Reading a nanobody interface on a small HMA domain, step by step

Target, an HMA domain-containing protein from Pseudomonadota: MSTIQFTVEGMSCGGCSSKVKNTLEAFDQISQVEVELATGEVKVHVEPDQNIDKEQIKAAIEDLGFDVVN
Starting nanobody: QVQLVESGGGLVQAGGSLRLSCAASGFTESDYNMRWYRQAPGKEREWVAAIVSLTDRTYYADSVKGRFTISRDNAKNTVYLQMNSLKPEDTAVYYCNVRIVYPDRPSSDYWGQGTQVTVSA

In silico complex, binder last:
């Protein structure tokens, strides 16, 4: 299992972490997403033997209206 | 207690269409993903499509883009897979999956028993 970390800005609402987590966990390659609102950190856990395009994850987050800064 | 019941499978000629349904029950959470998977004989189960409950955004495997459409009925916990321009390669048992998403713990996956789709040349 591997972990990809993103720093995300614009998550200022009570439901923002749920939107990010729900959206990213729809992907087959992703087993779990952890969101820390205080820091904007988003940890994406990828299934064993699977790869996902980091740009695909970034695009999905930005489509929700948030900014990925890394 | 979570139950998923697939229906709508059958035999169809290449170029034809089928619509699969998945009725979900036994959970009250509003934060979930409904997904379709398929497994052909002798192959590993592969992901086909997903719909996000909170946003209704949809995602597809490259092999089905432009041919399959996932949707859901907001009044029911029911998801559909409209399959158009079917090919013999689409022959498989199709499974519905729900992933219930929790804010502070790992998500839970639940699976249906599957419905057979057979596409003849």
């Amino acid at each position: 299992m591997s972990t990809i970390q993103f720093t995300v800005e614009g998550m200022s609402c009570g439901g923002c972490s749920s939107k990010v987590k729900n959206t990213l966990e729809a992907f087959d390659q992703i087993s779990q997403v952890e969101v820390e609102l205080a820091t904007g950190e988003v940890k994406v856990h990828v299934e064993p033997d699977q790869n996902i395009d980091k740009e695909q994850i970034k695009a999905a987050i930005e489509d929700l209206g948030f900014d990925v800064v890394n | 207690q979570v139950q998923l019941v697939e229906s709508g499978g059958g035999l169809v000629q290449a170029g034809g269409s089928l619509r699969l349904s998945c009725a979900a029950s036994g959970f009250t959470e509003s934060d979930y993903n409904m997904r379709w998977y398929r497994q052909a004989p002798g192959k590993e189960r592969e992901w086909v499509a997903a719909i996000v409950s909170l946003t209704d955004r949809t995602y597809y495997a490259d092999s089905v883009k432009g041919r399959f459409t996932i949707s859901r009925d907001n009044a029911k916990n029911t998801v559909y897979l409209q399959m158009n321009s079917l090919k013999p390669e689409d022959t498989a048992v199709y499974y519905c999956n729900v992933r219930i998403v929790y804010p502070d713990r790992p998500s839970s996956d639940y699976w249906g028993q599957g419905t057979q789709v057979t596409v003849s040349a």

HMA domains are small folds, many of which bind metal ions. The nanobody sits across one face of this one. On the target, the site takes in a helix from Ser18 to Ala26, the loop from Phe27 to Ile30, the strand residues Ser31 and Gln32, and part of a second helix around Ala60 and Asp63. Every structure and every outcome here is computed by a structure prediction model, not measured. Numbering simply counts along each chain, so it follows no antibody scheme.

In the starting design, the binder's CDR1 and CDR2 cover the first helix, with Asn33 on target Asn22 and Ala26, and Leu54 on Ser18 and Asn22. Binder Arg57 forms a salt bridge with target Asp63, while Arg99 in CDR3 reaches Glu25 and Ile30. This design is the first baseline, and each step is compared with the baseline of its moment.

Step 1: what do N33S + P106S do? Binder Asn33, in CDR1, hydrogen-bonds to the backbone of target Asn22 and packs on Ala26. Pro106, in CDR3, only grazes Gln32.

Result: no real predicted change, and the baseline stays. Ser33 keeps Ala26 but loses the bond to Asn22, and Ser106 has no lasting contact. Binder Arg35 and Trp47 now bond to the backbone of Ala26, which may offset the loss.

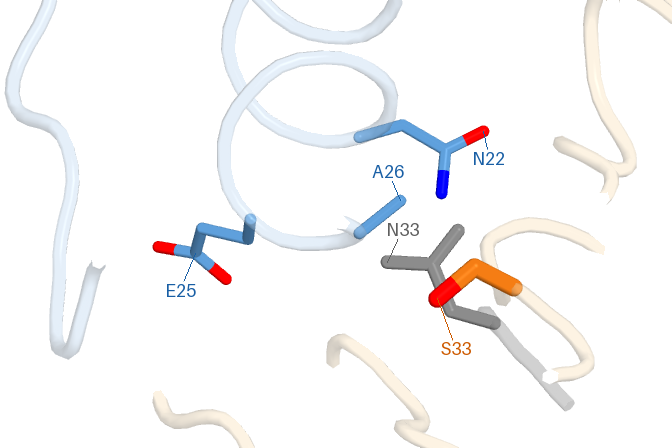
N33S beside target residues Asn22, Glu25 and Ala26, with the old side chain in gray, the new one in orange and the target in blue. Dashes in these pictures mark polar contacts in a single prediction; a bond that most other predictions lack is treated as absent in the text.

Step 2: how does N33S fare when joined by R57H? Arg57, in CDR2, holds target Asp63 by a salt bridge, a hydrogen bond to its backbone and packing.

Result: again roughly level with the baseline, which is kept. His57 still packs on Asp63 without the salt bridge. Arg35 now packs on Ala26 and Tyr59 on Ala60, so added packing may make up the difference.

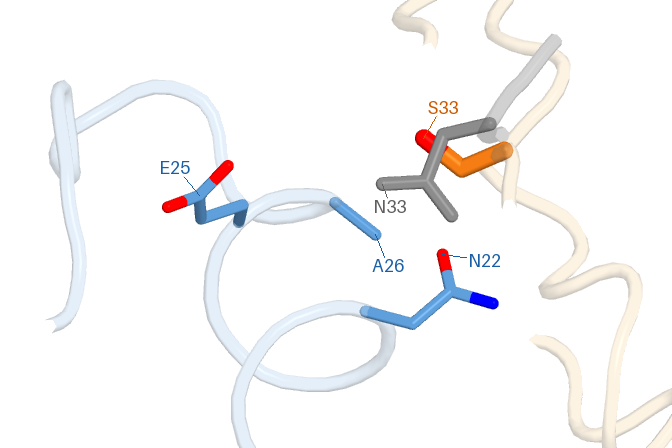
N33S beside target residues Asn22, Glu25 and Ala26.

Step 3: can the binder take R35Y + S53N? Arg35, at the end of CDR1, lies loosely near target residues Glu25 to Asp28. Ser53, in CDR2, makes slight contact with Asn22.

Result: a large predicted loss, so neither replacement is carried forward. The model no longer settles on a binding pose it trusts, leaving no new contacts to read. Tyrosine's bulky ring may fit poorly at 35, but the pair was not separated.

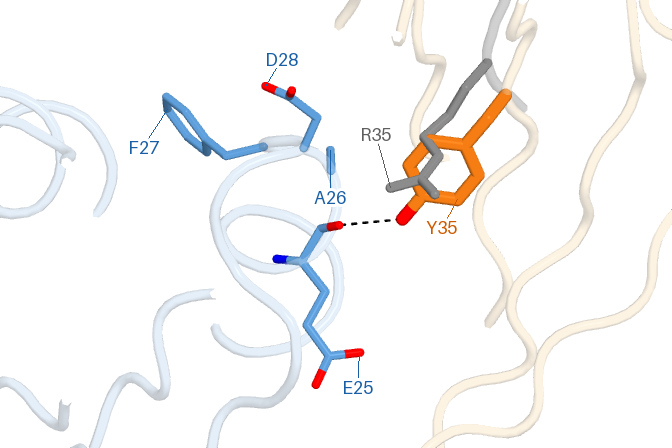
R35Y beside target residues Glu25, Ala26, Phe27 and Asp28.

Step 4: what does R99Y change by itself? Binder Arg99, in CDR3, hydrogen-bonds to the backbone of target Glu25 and Ile30 and packs on Glu25.

Result: the predicted loss is large, and the baseline holds. No dependable pose remains. As the only replacement, R99Y accounts for the loss; tyrosine lacks the positive charge that arginine brings close to acidic Glu25, a likely part of the reason.

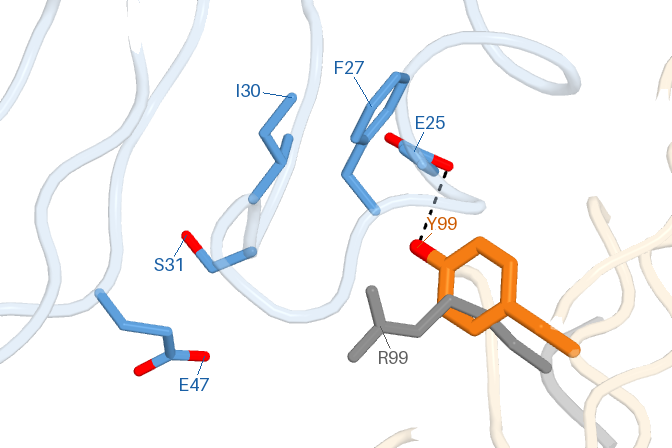
R99Y beside target residues Glu25, Phe27, Ile30, Ser31 and Glu47.

Step 5: would two aromatic rings, N33W + S107Y, suit the site? Asn33 bonds to the backbone of target Asn22 and packs on Ala26. Ser107, in CDR3, hydrogen-bonds to Glu25.

Result: a large loss is predicted, and both are dropped. The binding pose becomes unreliable. Tryptophan is far larger than asparagine and may crowd position 33, though either replacement could be at fault.

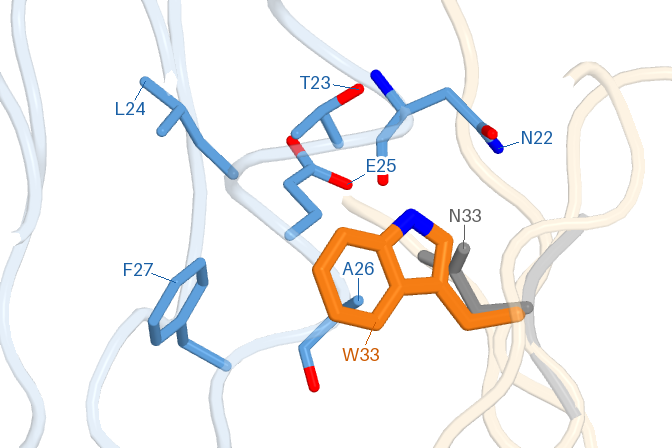
N33W, laid onto the earlier design's pose, beside target residues Asn22, Thr23, Leu24, Glu25, Ala26 and Phe27.

Step 6: what follows from Y32H + L54I? Tyr32, in CDR1, hydrogen-bonds to target Asn22 through its backbone. Leu54, in CDR2, packs on Ser18 and Asn22.

Result: a predicted gain, and both replacements join the baseline. Ile54 touches Lys19 as well as Ser18 and Asn22, while His32 keeps only a faint contact with Asn22. Arg35 now packs on Ala26. The wider contact at 54 may help, but the pair shares the credit.

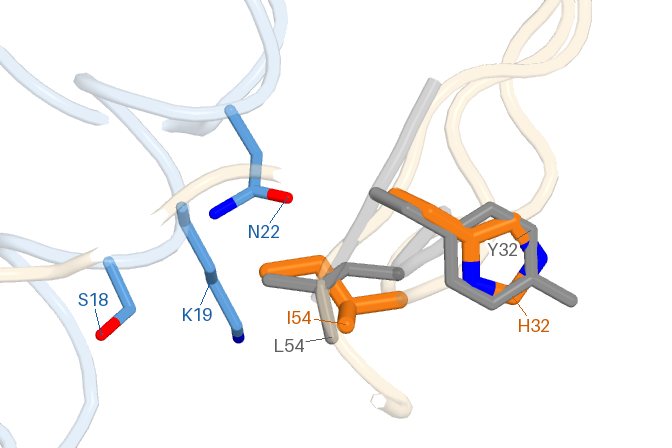
L54I and Y32H beside target residues Ser18, Lys19 and Asn22.

Step 7: how does the new baseline respond to R35V + Y102M? Arg35 packs on target Ala26, and Tyr102, in CDR3, brushes Lys21.

Result: another predicted gain, with both carried forward. Val35 touches Ala26 only lightly, and Met102 bonds to Lys21 through its backbone. Trp47 gains a bond to the backbone of Ala26 and packing on Phe27, and Thr55 packs on Lys19, while Arg99 gives up its packing on Glu25 and its bond to Ile30. Smaller, uncharged valine may leave Trp47 more room, but the two effects cannot be separated.

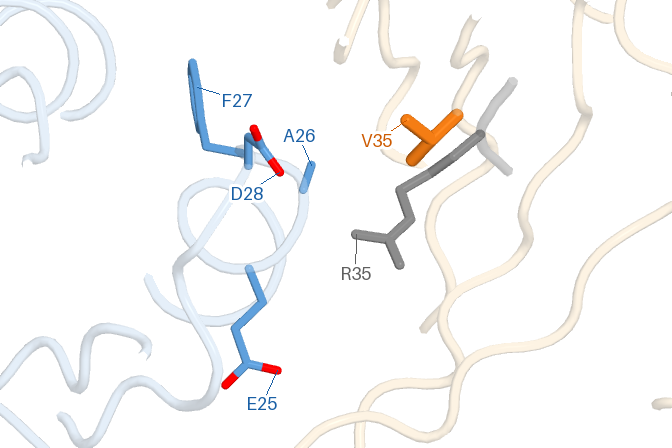
R35V beside target residues Glu25, Ala26, Phe27 and Asp28.

Step 8: what happens with S107F? Ser107 hydrogen-bonds to target Glu25, and its backbone pairs with that of Ser31.

Result: a predicted gain, due to this replacement alone, and Phe107 enters the baseline. It packs on Glu25 and Ser31 and keeps the backbone pairing, though the hydrogen bond to Glu25 is gone. The larger aromatic surface probably more than repays that bond.

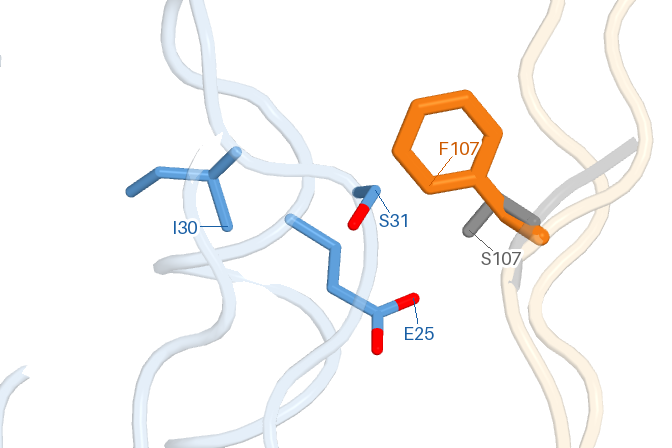
S107F beside target residues Glu25, Ile30 and Ser31.

Step 9: is there room for one more carbon in V52L? Val52, in CDR2, packs on target Asn22 and Thr23.

Result: a large predicted loss, and valine stays. Leu52 holds Thr23 but not Asn22. Elsewhere, Thr55 leaves Lys19 and Phe107 loses its backbone pairing with Ser31, while Arg105 gains a backbone bond to Lys21. The extra bulk probably disturbs a close fit.

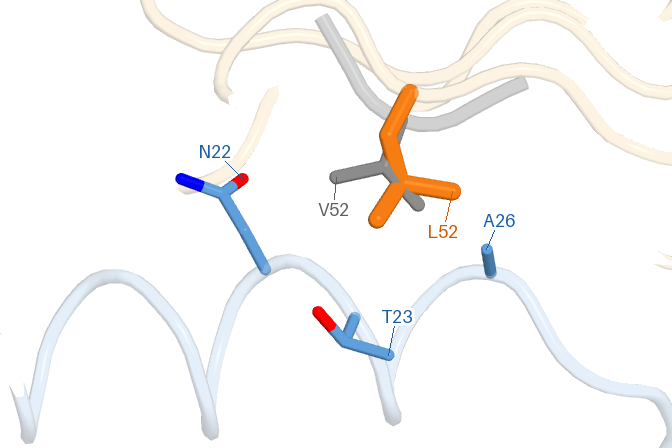
V52L beside target residues Asn22, Thr23 and Ala26.

Step 10: what do D31E + V35G do? Asp31, in CDR1, hydrogen-bonds to and packs on target Asn22. Val35 lightly touches Ala26.

Result: a predicted loss, and the baseline is unchanged. Glu31 keeps Asn22 and adds a bond to Ser18, but Gly35 has no lasting contact. Tyr37 lets go of Asp28 and Trp47 loses its bond to Ala26, though Phe107 now packs on Ile30. Glycine's missing side chain may weaken support here, but the pair leaves that unproven.

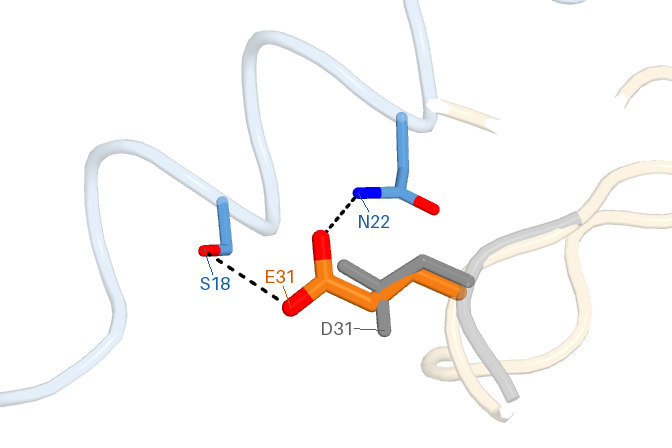
D31E beside target residues Ser18 and Asn22.

Step 11: what if leucine returns at 54, alongside E29S? Ile54 packs on target Ser18, Lys19 and Asn22. Glu29, in CDR1, has no lasting target contact.

Result: a large predicted loss, and neither is kept. The pose can no longer be trusted. The contacts do not explain this, since the starting design carried Leu54 without such trouble, and E29S may matter in some indirect way.

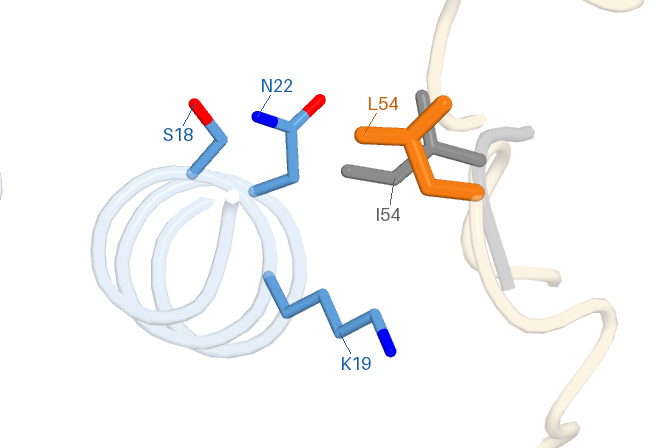
I54L, laid onto the earlier design's pose, beside target residues Ser18, Lys19 and Asn22.

Step 12: how do I54S + Y59L compare? Ile54 covers target Ser18, Lys19 and Asn22, and Tyr59, also in CDR2, packs on Thr23, Phe27 and Ala60.

Result: the model predicts a large loss, and the baseline stands. No credible pose survives. Both replacements shrink a side chain that packs on the target, so lost contact surface is a plausible cause, shared between them.

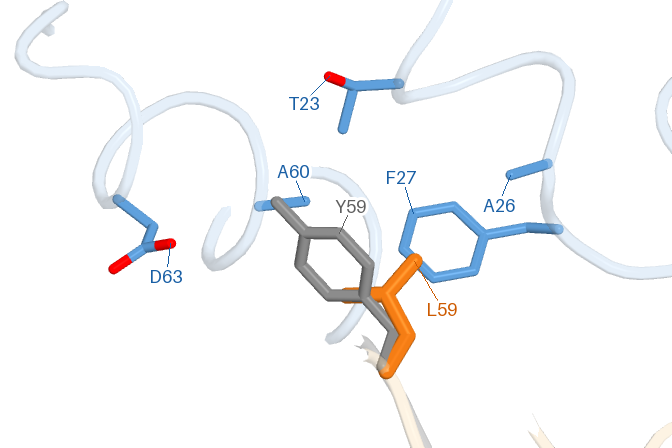
Y59L, laid onto the earlier design's pose, beside target residues Thr23, Ala26, Phe27, Ala60 and Asp63.

Step 13: what do N33P + R57F bring? Asn33 bonds to the backbone of target Asn22 and packs on Ala26, while Arg57 has its salt bridge with Asp63.

Result: a large predicted loss, so both are set aside. Pro33 packs on Asn22 and Ala26, and Phe57 on Asp63 and Leu64. However, Asp31 loses Asn22 and Tyr59 loses Ala60. Phenylalanine cannot pair with Asp63's charge, but step 2 tolerated losing that salt bridge, so this is at most part of the answer.

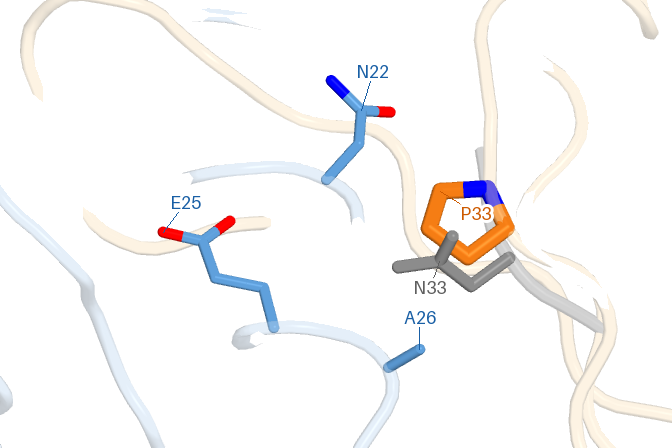
N33P beside target residues Asn22, Glu25 and Ala26.

Step 14: can polar side chains serve in I54Q + P106N? Ile54 packs on target Ser18, Lys19 and Asn22, and Pro106 on Gln32.

Result: a large loss is predicted, and neither advances. The pose falls apart in the model. Glutamine is a poorer greasy surface than isoleucine, a possible cause, though P106N may contribute.

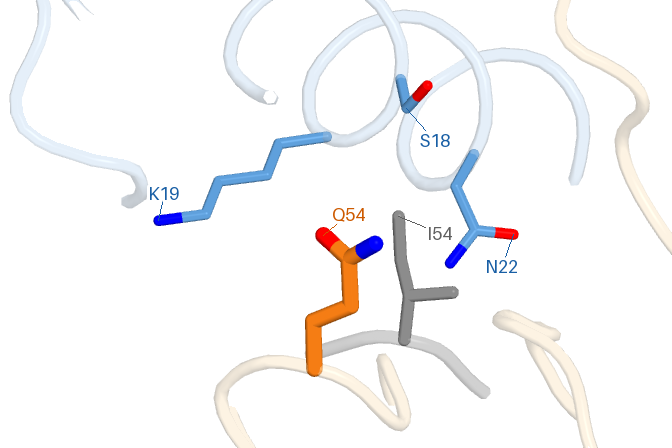
I54Q beside target residues Ser18, Lys19 and Asn22.

Step 15: what if two charges go, in D31N + R99I? Asp31 hydrogen-bonds to and packs on target Asn22. Arg99 now bonds to the backbone of Glu25, Ala26 and Phe27.

Result: a large predicted loss, with the baseline retained. The model finds no pose it can stand behind. Isoleucine cannot make arginine's side-chain hydrogen bonds, which probably matters, but D31N may add to the damage.

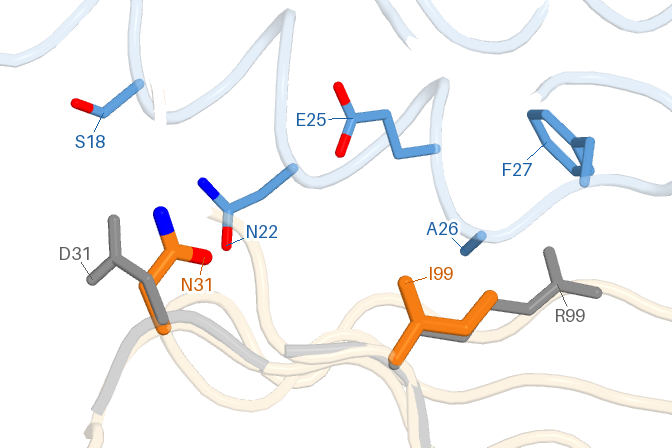
R99I and D31N, laid onto the earlier design's pose, beside target residues Ser18, Asn22, Glu25, Ala26 and Phe27.

Step 16: does a ring at 54 work, in I54F + P103W? Ile54 packs on target Ser18, Lys19 and Asn22. Pro103, in CDR3, barely reaches Lys21.

Result: a predicted loss, and the baseline remains. Phe54 touches the same three residues, Trp103 has no lasting contact, and Asp31 loses its hydrogen bond to Asn22. Phenylalanine's greater size may push on its surroundings, but Trp103 is equally suspect.

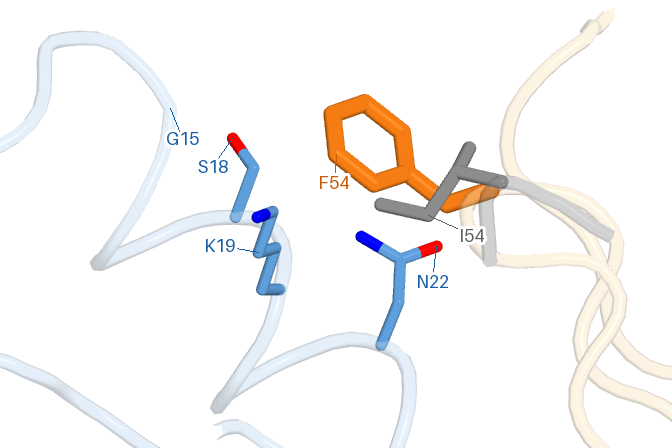
I54F beside target residues Gly15, Ser18, Lys19 and Asn22.

Step 17: what do two tryptophans, R57W + Y59W, do to CDR2? Arg57 holds target Asp63, and Tyr59 packs on Thr23, Phe27 and Ala60.

Result: a large predicted loss, and both are rejected. Trp57 packs on Thr23, Ala60 and Asp63. Trp59 bonds to the backbone of Thr23 and spreads over Ala26, Phe27, Gln56 and Ala60 too. Tyr37 stops packing on Asp28, and Ile54 leaves Lys19. The contacts gained look generous, so they do not explain the size of the loss.

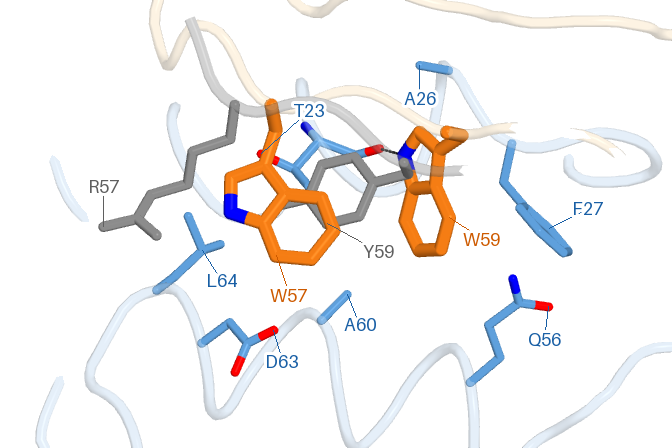
Y59W and R57W beside target residues Thr23, Ala26, Phe27, Gln56, Ala60, Asp63 and Leu64.

The best design is therefore the baseline from step 8, carrying Y32H + L54I + R35V + Y102M + S107F, with a large predicted gain over the start.

Final design: QVQLVESGGGLVQAGGSLRLSCAASGFTESDHNMVWYRQAPGKEREWVAAIVSITDRTYYADSVKGRFTISRDNAKNTVYLQMNSLKPEDTAVYYCNVRIVMPDRPFSDYWGQGTQVTVSA

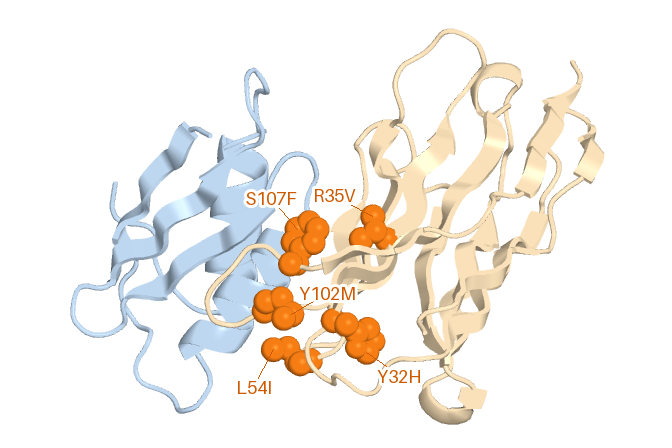
The whole final complex, with the target in pale blue, the binder in pale orange and the side chains that differ from the start as orange spheres.

What does this target want from a binder? The predictions favor a compact, greasy side chain in CDR2 against the first helix. Val52 is the clearest case, since leucine alone costs a lot. At 54, isoleucine is the best choice seen; serine, glutamine and phenylalanine all came with losses, but always beside a second replacement.

In CDR3, the predictions favor keeping Arg99 for the loop after that helix: tyrosine fails there alone, and isoleucine fails in a pair. They also favor phenylalanine at 107, against Glu25 and Ser31.

Other lessons are softer. Asn33 tolerates serine, but tryptophan and proline came with large losses. Valine suits 35 better than tyrosine or glycine appeared to, and Asp31 and Tyr59 are best left alone, all judged from paired replacements. Arg57 matches acidic Asp63, and while histidine passed, phenylalanine and tryptophan did not. Above all, avoid adding bulk just to touch more of the target: step 17 gained contacts and still lost ground.